A phenylalanine on a β-strand, surrounded by other nonpolar side chains, is the landmark of this site on a HypC/HybG/HupF family hydrogenase formation chaperone. The binder is a nanobody of 125 residues. All structures here are computed, and each mutation's effect is inferred from them rather than measured.

Target sequence: MCLAIPGKIVKIEGKTAEIDYSGEKRTANTSLIEVNKGDYVIVNAGFIMEKLNKEQAEQAIKEWENAGREDERNR

Starting nanobody: DVQLVESGGGLVNPGGSLRLSCAASGRTFGTYIDGWFRQAPGKEREFVVAIDDAGGTMDAVSLEGRFTISRDNAKNTVYLQINSLRPEDTAVYYCASGPVDPDDPDDYELHEVYWGQGTLVTVSS

Numbering runs sequentially along each chain, not by an antibody scheme. The landmark is target F47, which the starting design reaches with I33 and V113. The binder's framework meets target L32, M49 and E50. Each candidate is compared with the running best, initially the starting design.

## Candidate 1: CDR1

Would I33→V make the binder better?

Result: Probably not; it looks worse. Binder I33 rests against target N44, A45, F47 and M49, whereas valine only grazes A45 and M49. Being one carbon shorter, it probably leaves this largely nonpolar patch underfilled. The mutation is dropped.

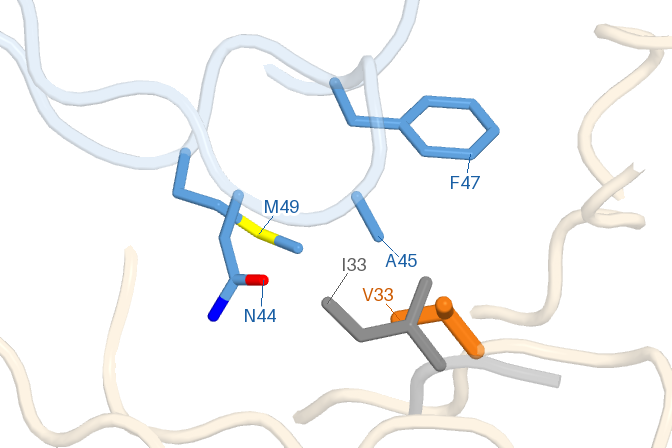
I33→V near target N44, A45, F47 and M49, with the old side chain gray, the new one orange and target residues blue. Each close-up shows one of several predicted models, with close polar atoms joined by dashes; the discussion ignores those that don't recur across predictions.

## Candidate 2: CDR2 and CDR3

Would A50→Y, V100→L and V113→M together mature affinity?

Result: No, predicted affinity erodes sharply, and the complex cannot be modelled reliably. Binder A50 and V100 lie at the fringes of target M49 and A45 respectively, while V113 nestles against target S31, L32 and F47. All three replacements are larger, so crowding is plausible, but none can be singled out. None is kept.

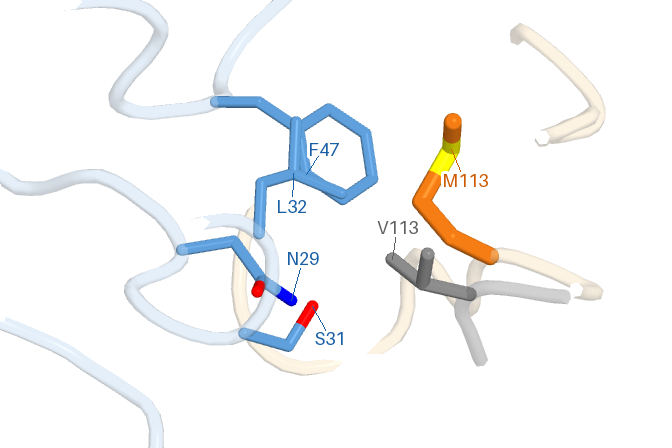
V113→M near target S31, L32 and F47.

## Candidate 3: Positions 56, 106 and 108

Do G56→D, D106→N and Y108→R improve complementarity with the target?

Result: No, predicted binding is about unchanged. In CDR3, arginine gives up the tyrosine's hold on target T27, A28, N29 and G46. In CDR2, D56 just reaches target M1, while binder position 106 stays out of contact. The tyrosine may be dispensable, or the other mutations may offset its loss. The running best stands.

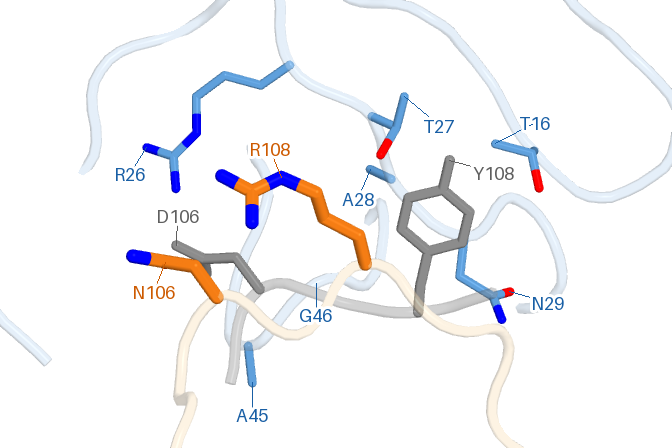
Y108→R and D106→N, with target T27, A28, N29 and G46.

## Candidate 4: Positions 57, 108 and 109

What impact do T57→Y, Y108→W and E109→D have on binding strength?

Result: Predicted strength falls steeply, with no dependable binding geometry. Binder T57 has no lasting target contact, and E109 only brushes target K15. Tryptophan may be awkwardly large where Y108 lies along target T27 to N29, but the cause is unresolved. All three are discarded.

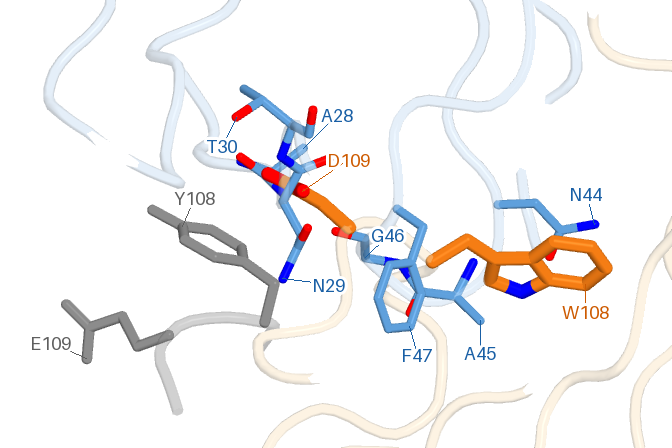
Y108→W and E109→D, laid onto the earlier design's pose, near target A28, N29 and G46.

## Candidate 5: Position 99

Could P99→Y, in CDR3, weaken the interaction?

Result: Unlikely; it is predicted to strengthen it greatly. Tyrosine, like proline, only skims target F47. The gains appear nearby, where binder V100 settles against target F47 and binder H111 against target N29 and G46. Proline restricts the backbone, so replacing it may let the loop fit more closely. This becomes the running best.

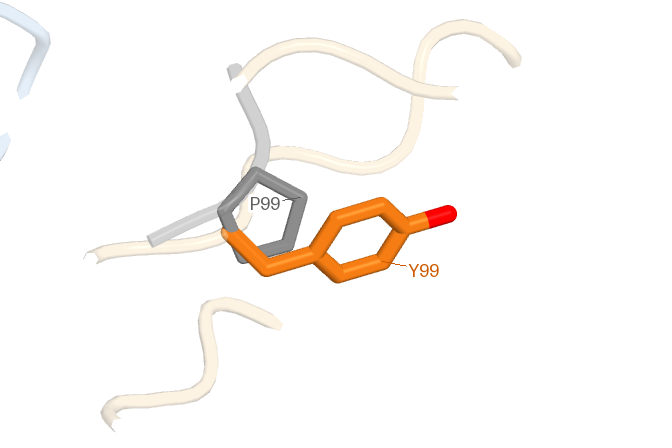
P99→Y, with no target residue near enough to draw.

## Candidate 6: Position 99

Is the Y99→F variant at least as good as the running best?

Result: Yes, it is predicted to match it. Either ring makes only glancing contact with target F47, so the hydroxyl seems to add little. With no gain, Y99 stays.

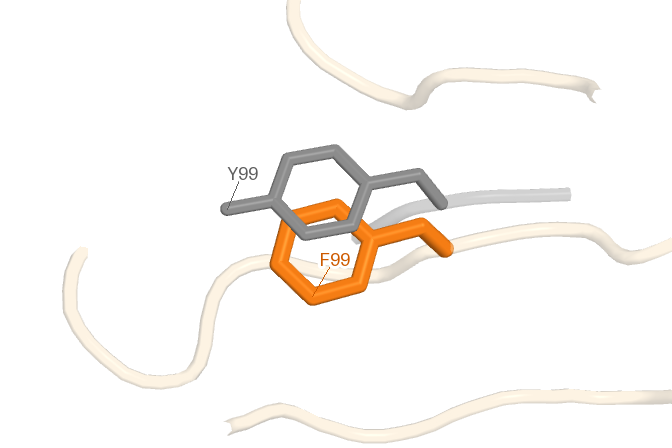
Y99→F, with no target residue in drawing range.

## Candidate 7: CDR1 and CDR3

Would I33→A with H111→E make the binder better?

Result: Probably not; it looks far worse, and the binder's placement becomes uncertain. Alanine removes most of a side chain that touches target N44, A45, F47 and M49. Glutamate puts a charge where histidine fits against target N29, G46 and F47. Either could be costly, and neither is kept.

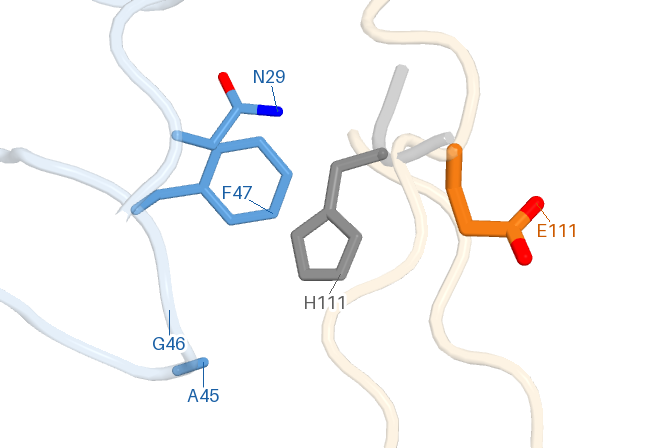
H111→E near target N29, A45, G46 and F47.

## Candidate 8: Position 109

Would E109→A count as an affinity-maturing mutation?

Result: No, predicted affinity stays flat. Binder residue 109 hydrogen-bonds to target K15 through its backbone, which alanine does equally well. The acidic side chain appears unnecessary, but the running best is unchanged.

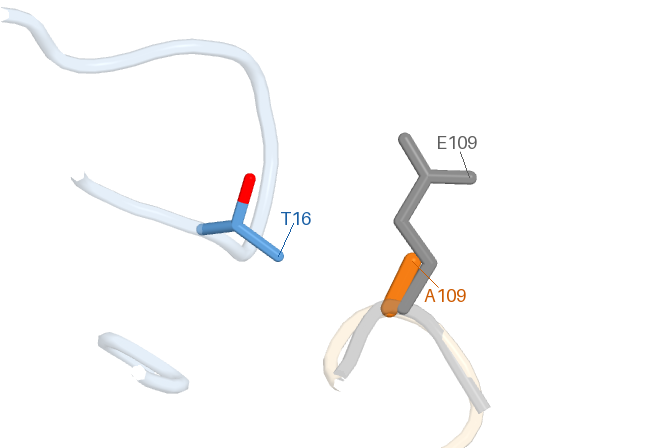
E109→A near target T16.

## Candidate 9: Positions 57, 108 and 109

Do T57→S, Y108→P and E109→S improve the fit to the target?

Result: Yes, predicted binding improves. Proline lies against target T27, A28 and N29, giving up G46 but keeping the backbone hydrogen bond to N29. Binder S109 keeps the backbone bond to target K15, and S57 remains out of contact. Proline may steady this stretch of CDR3, though the credit cannot be divided. All three enter the running best.

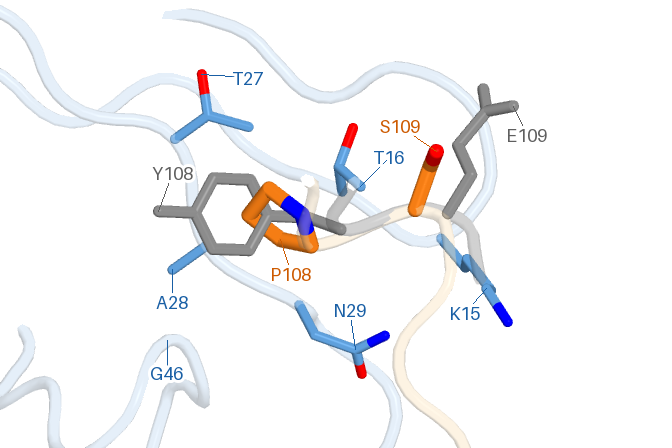
Y108→P and E109→S with target K15, T27, A28 and N29.

## Candidate 10: Positions 99 and 112

How do Y99→R and E112→P affect binding strength?

Result: Predicted strength decreases. Both CDR3 positions only graze target F47, before and after. However, binder S109 and H111 lose their backbone bonds to target K15, and H111 leaves target N29. The pair may distort the loop, and it is dropped.

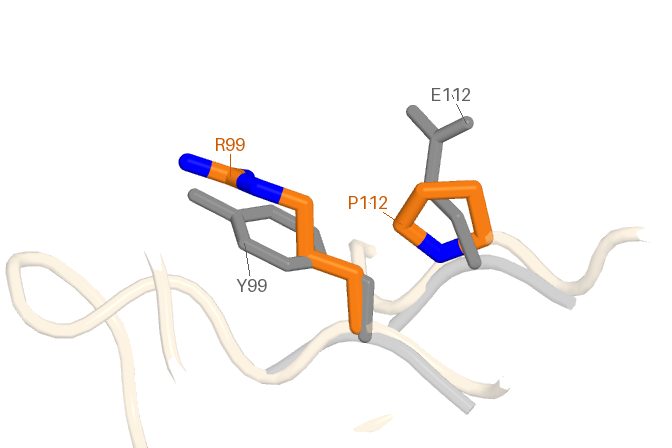
E112→P and Y99→R, with no target residue close enough to show.

## Candidate 11: Positions 100, 109 and 113

Could V100→K, S109→E and V113→N weaken the interaction?

Result: Yes, they are predicted to weaken it severely, leaving no trustworthy model of the complex. Both binder valines touch target F47, and V113 also meets target L32. Charged or polar replacements probably suit that oily surface poorly. Glutamate at 109, present in earlier running bests, is a less likely culprit. None is retained.

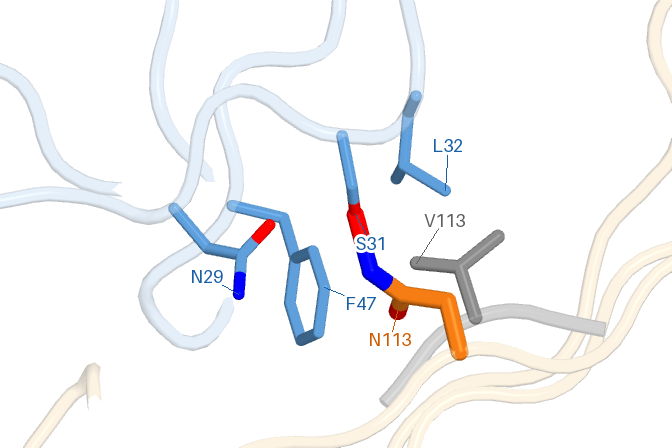
V113→N near target S31, L32 and F47.

## Candidate 12: Positions 58 and 111

Does the variant with M58→A and H111→V at least equal the running best?

Result: No, it is predicted to fall far short. In CDR2, alanine abandons methionine's contacts with target I42, N44 and M49, touching M1 instead. Valine still meets target N29 and F47, but loses G46 and the hydrogen bonds to K15 and A45. Binder S109 also releases target K15. Small gains elsewhere apparently cannot compensate, and both mutations are rejected.

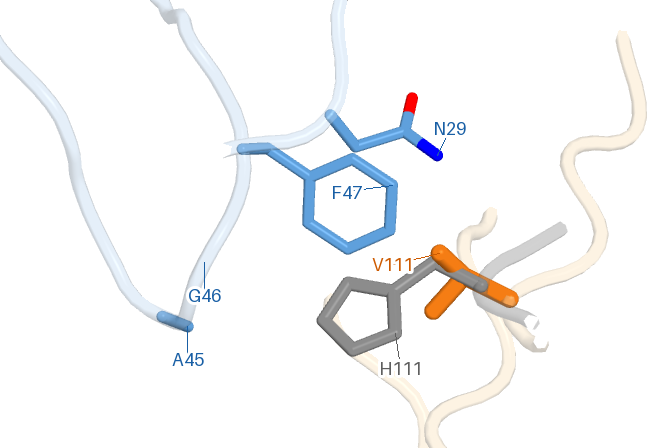
H111→V near target N29, A45, G46 and F47.

## Candidate 13: Position 99

Would Y99→E make the binder better?

Result: Probably not; it looks unchanged. Glutamate also just skims target F47. Binder S109 loses its bond to target K15, and binder H111 its contacts with N29 and A45, at no evident cost. That tolerance suggests the earlier gain at 99 came from removing proline rather than adding a ring. Y99 remains.

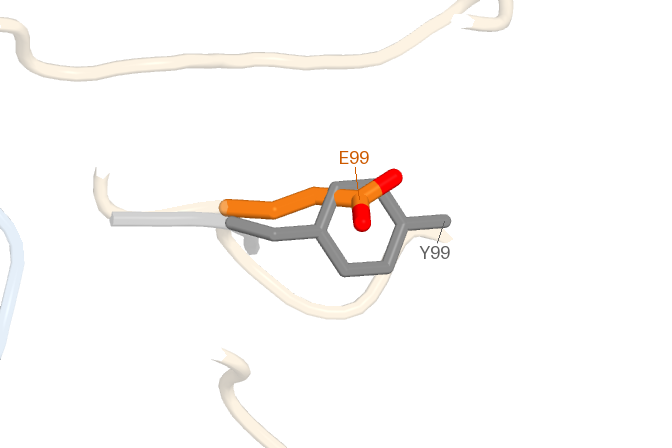
Y99→E, with no target residue near enough to appear.

## Candidate 14: Position 98

Would G98→M, at the start of CDR3, mature affinity?

Result: No, predicted affinity holds level. Glycine hardly reaches target F47, whereas methionine spans target L32, F47 and M49. Meanwhile binder I33 loses target N44 and F47, so one set of contacts may simply replace another. The running best keeps glycine.

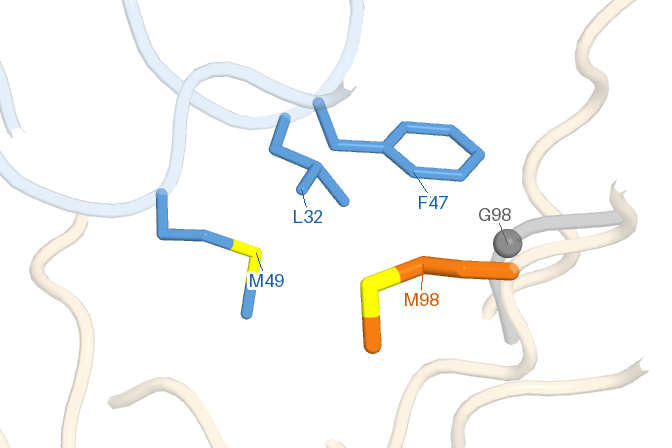
G98→M with target L32, F47 and M49.

## Candidate 15: Positions 99, 108 and 109

Do Y99→V, P108→N and S109→F improve complementarity?

Result: No, predicted binding worsens greatly, and no convincing arrangement emerges. The mutations remove the proline beside target T27 to N29, add bulk near target K15, and place a β-branched residue at binder position 99. Any of these might disturb CDR3, and all are set aside.

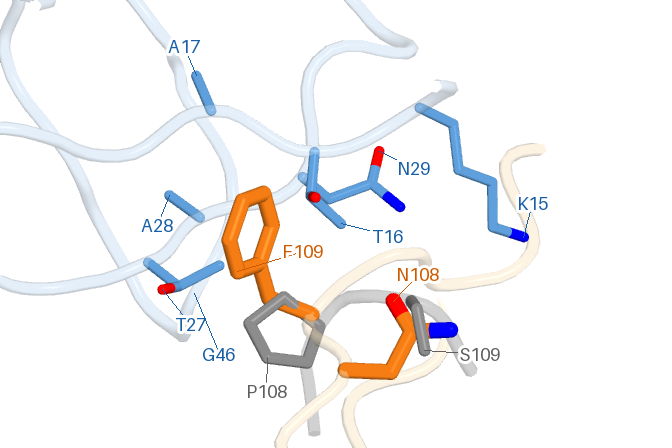
P108→N and S109→F, laid onto the earlier design's pose, near target K15, T27, A28 and N29.

## Candidate 16: Position 58

What does M58→R do to binding strength?

Result: Predicted strength is essentially unaffected. Arginine keeps target I42, trades M49 for M1, hydrogen-bonds to N44 and forms a salt bridge with E50. Binder D52 gains a bond to the backbone of target M1, but binder S62 loses its bonds to target E50. Gains and losses seem to cancel, so M58 stays.

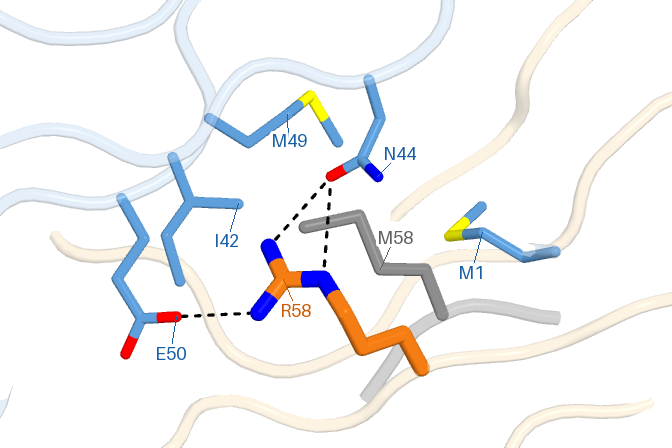
M58→R with target M1, I42, N44, M49 and E50.

## Candidate 17: Positions 58 and 98

Could M58→Q with G98→W weaken the interaction?

Result: Yes, the predicted weakening is large. Glutamine hydrogen-bonds to target N44, but loses methionine's nonpolar contacts and cannot form a salt bridge. Tryptophan covers target L32, F47 and M49, while binder I33 loses target N44, A45 and F47. The ring may be too bulky, or glutamine too poor a substitute. Neither is kept.

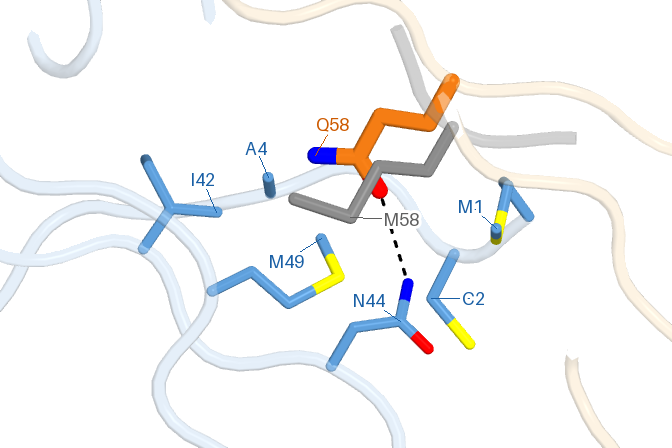
M58→Q near target M1, I42, N44 and M49.

## Candidate 18: Positions 58 and 98

Does combining M58→R with G98→M at least match the running best?

Result: Yes, and it is predicted to surpass it. Binder R58 lies against target M1 and L3, bonds to N44 and pairs with E50. Binder M98 covers target L32, F47 and M49, while binder A50 and D52 engage target M1. Binder I33 again loses N44, A45 and F47, so that loss alone does not explain the previous outcome. Neither mutation helps by itself, which suggests they support a shared rearrangement. Both are kept.

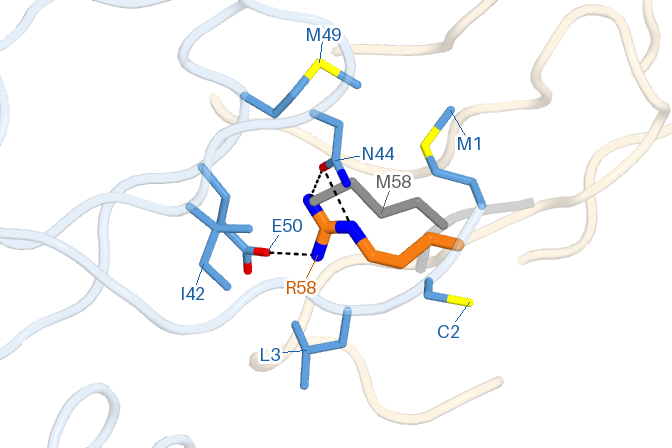
M58→R with target M1, L3, N44 and E50.

## What the target wants

Candidate 18 is the overall best, carrying T57→S, M58→R, G98→M, P99→Y, Y108→P and E109→S. Its interface is modelled with confidence, and it is predicted to bind far better than the start.

Final sequence: DVQLVESGGGLVNPGGSLRLSCAASGRTFGTYIDGWFRQAPGKEREFVVAIDDAGGSRDAVSLEGRFTISRDNAKNTVYLQINSLRPEDTAVYYCASMYVDPDDPDDPSLHEVYWGQGTLVTVSS

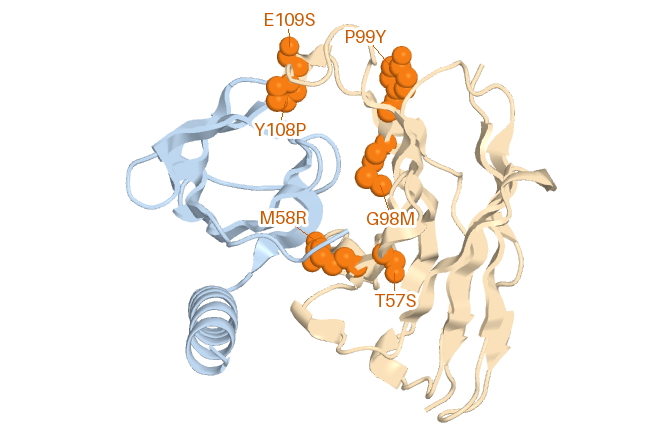
The final complex, with the target pale blue, the binder pale orange and side chains that differ from the start as orange spheres.

The predictions favor nonpolar cover for target L32, F47 and M49, supplied by binder M98 and V113 and the framework's F37, F47 and W115. They favor pairing M98 with arginine at 58, whose length and charge suit target M1, L3, N44 and E50.

Along target K15, T27 to N29 and A45 to F47, they favor a CDR3 that offers backbone hydrogen bonds, with proline at 108, a small residue such as serine at 109 and histidine at 111. Binder position 99 accepts tyrosine, phenylalanine or glutamate.

They disfavor proline at binder position 99 and, while 98 is glycine, shortening binder I33. Replacing binder V100, H111 or V113, or putting tryptophan at 98 or 108, also looks risky, although that evidence comes only from combined mutations.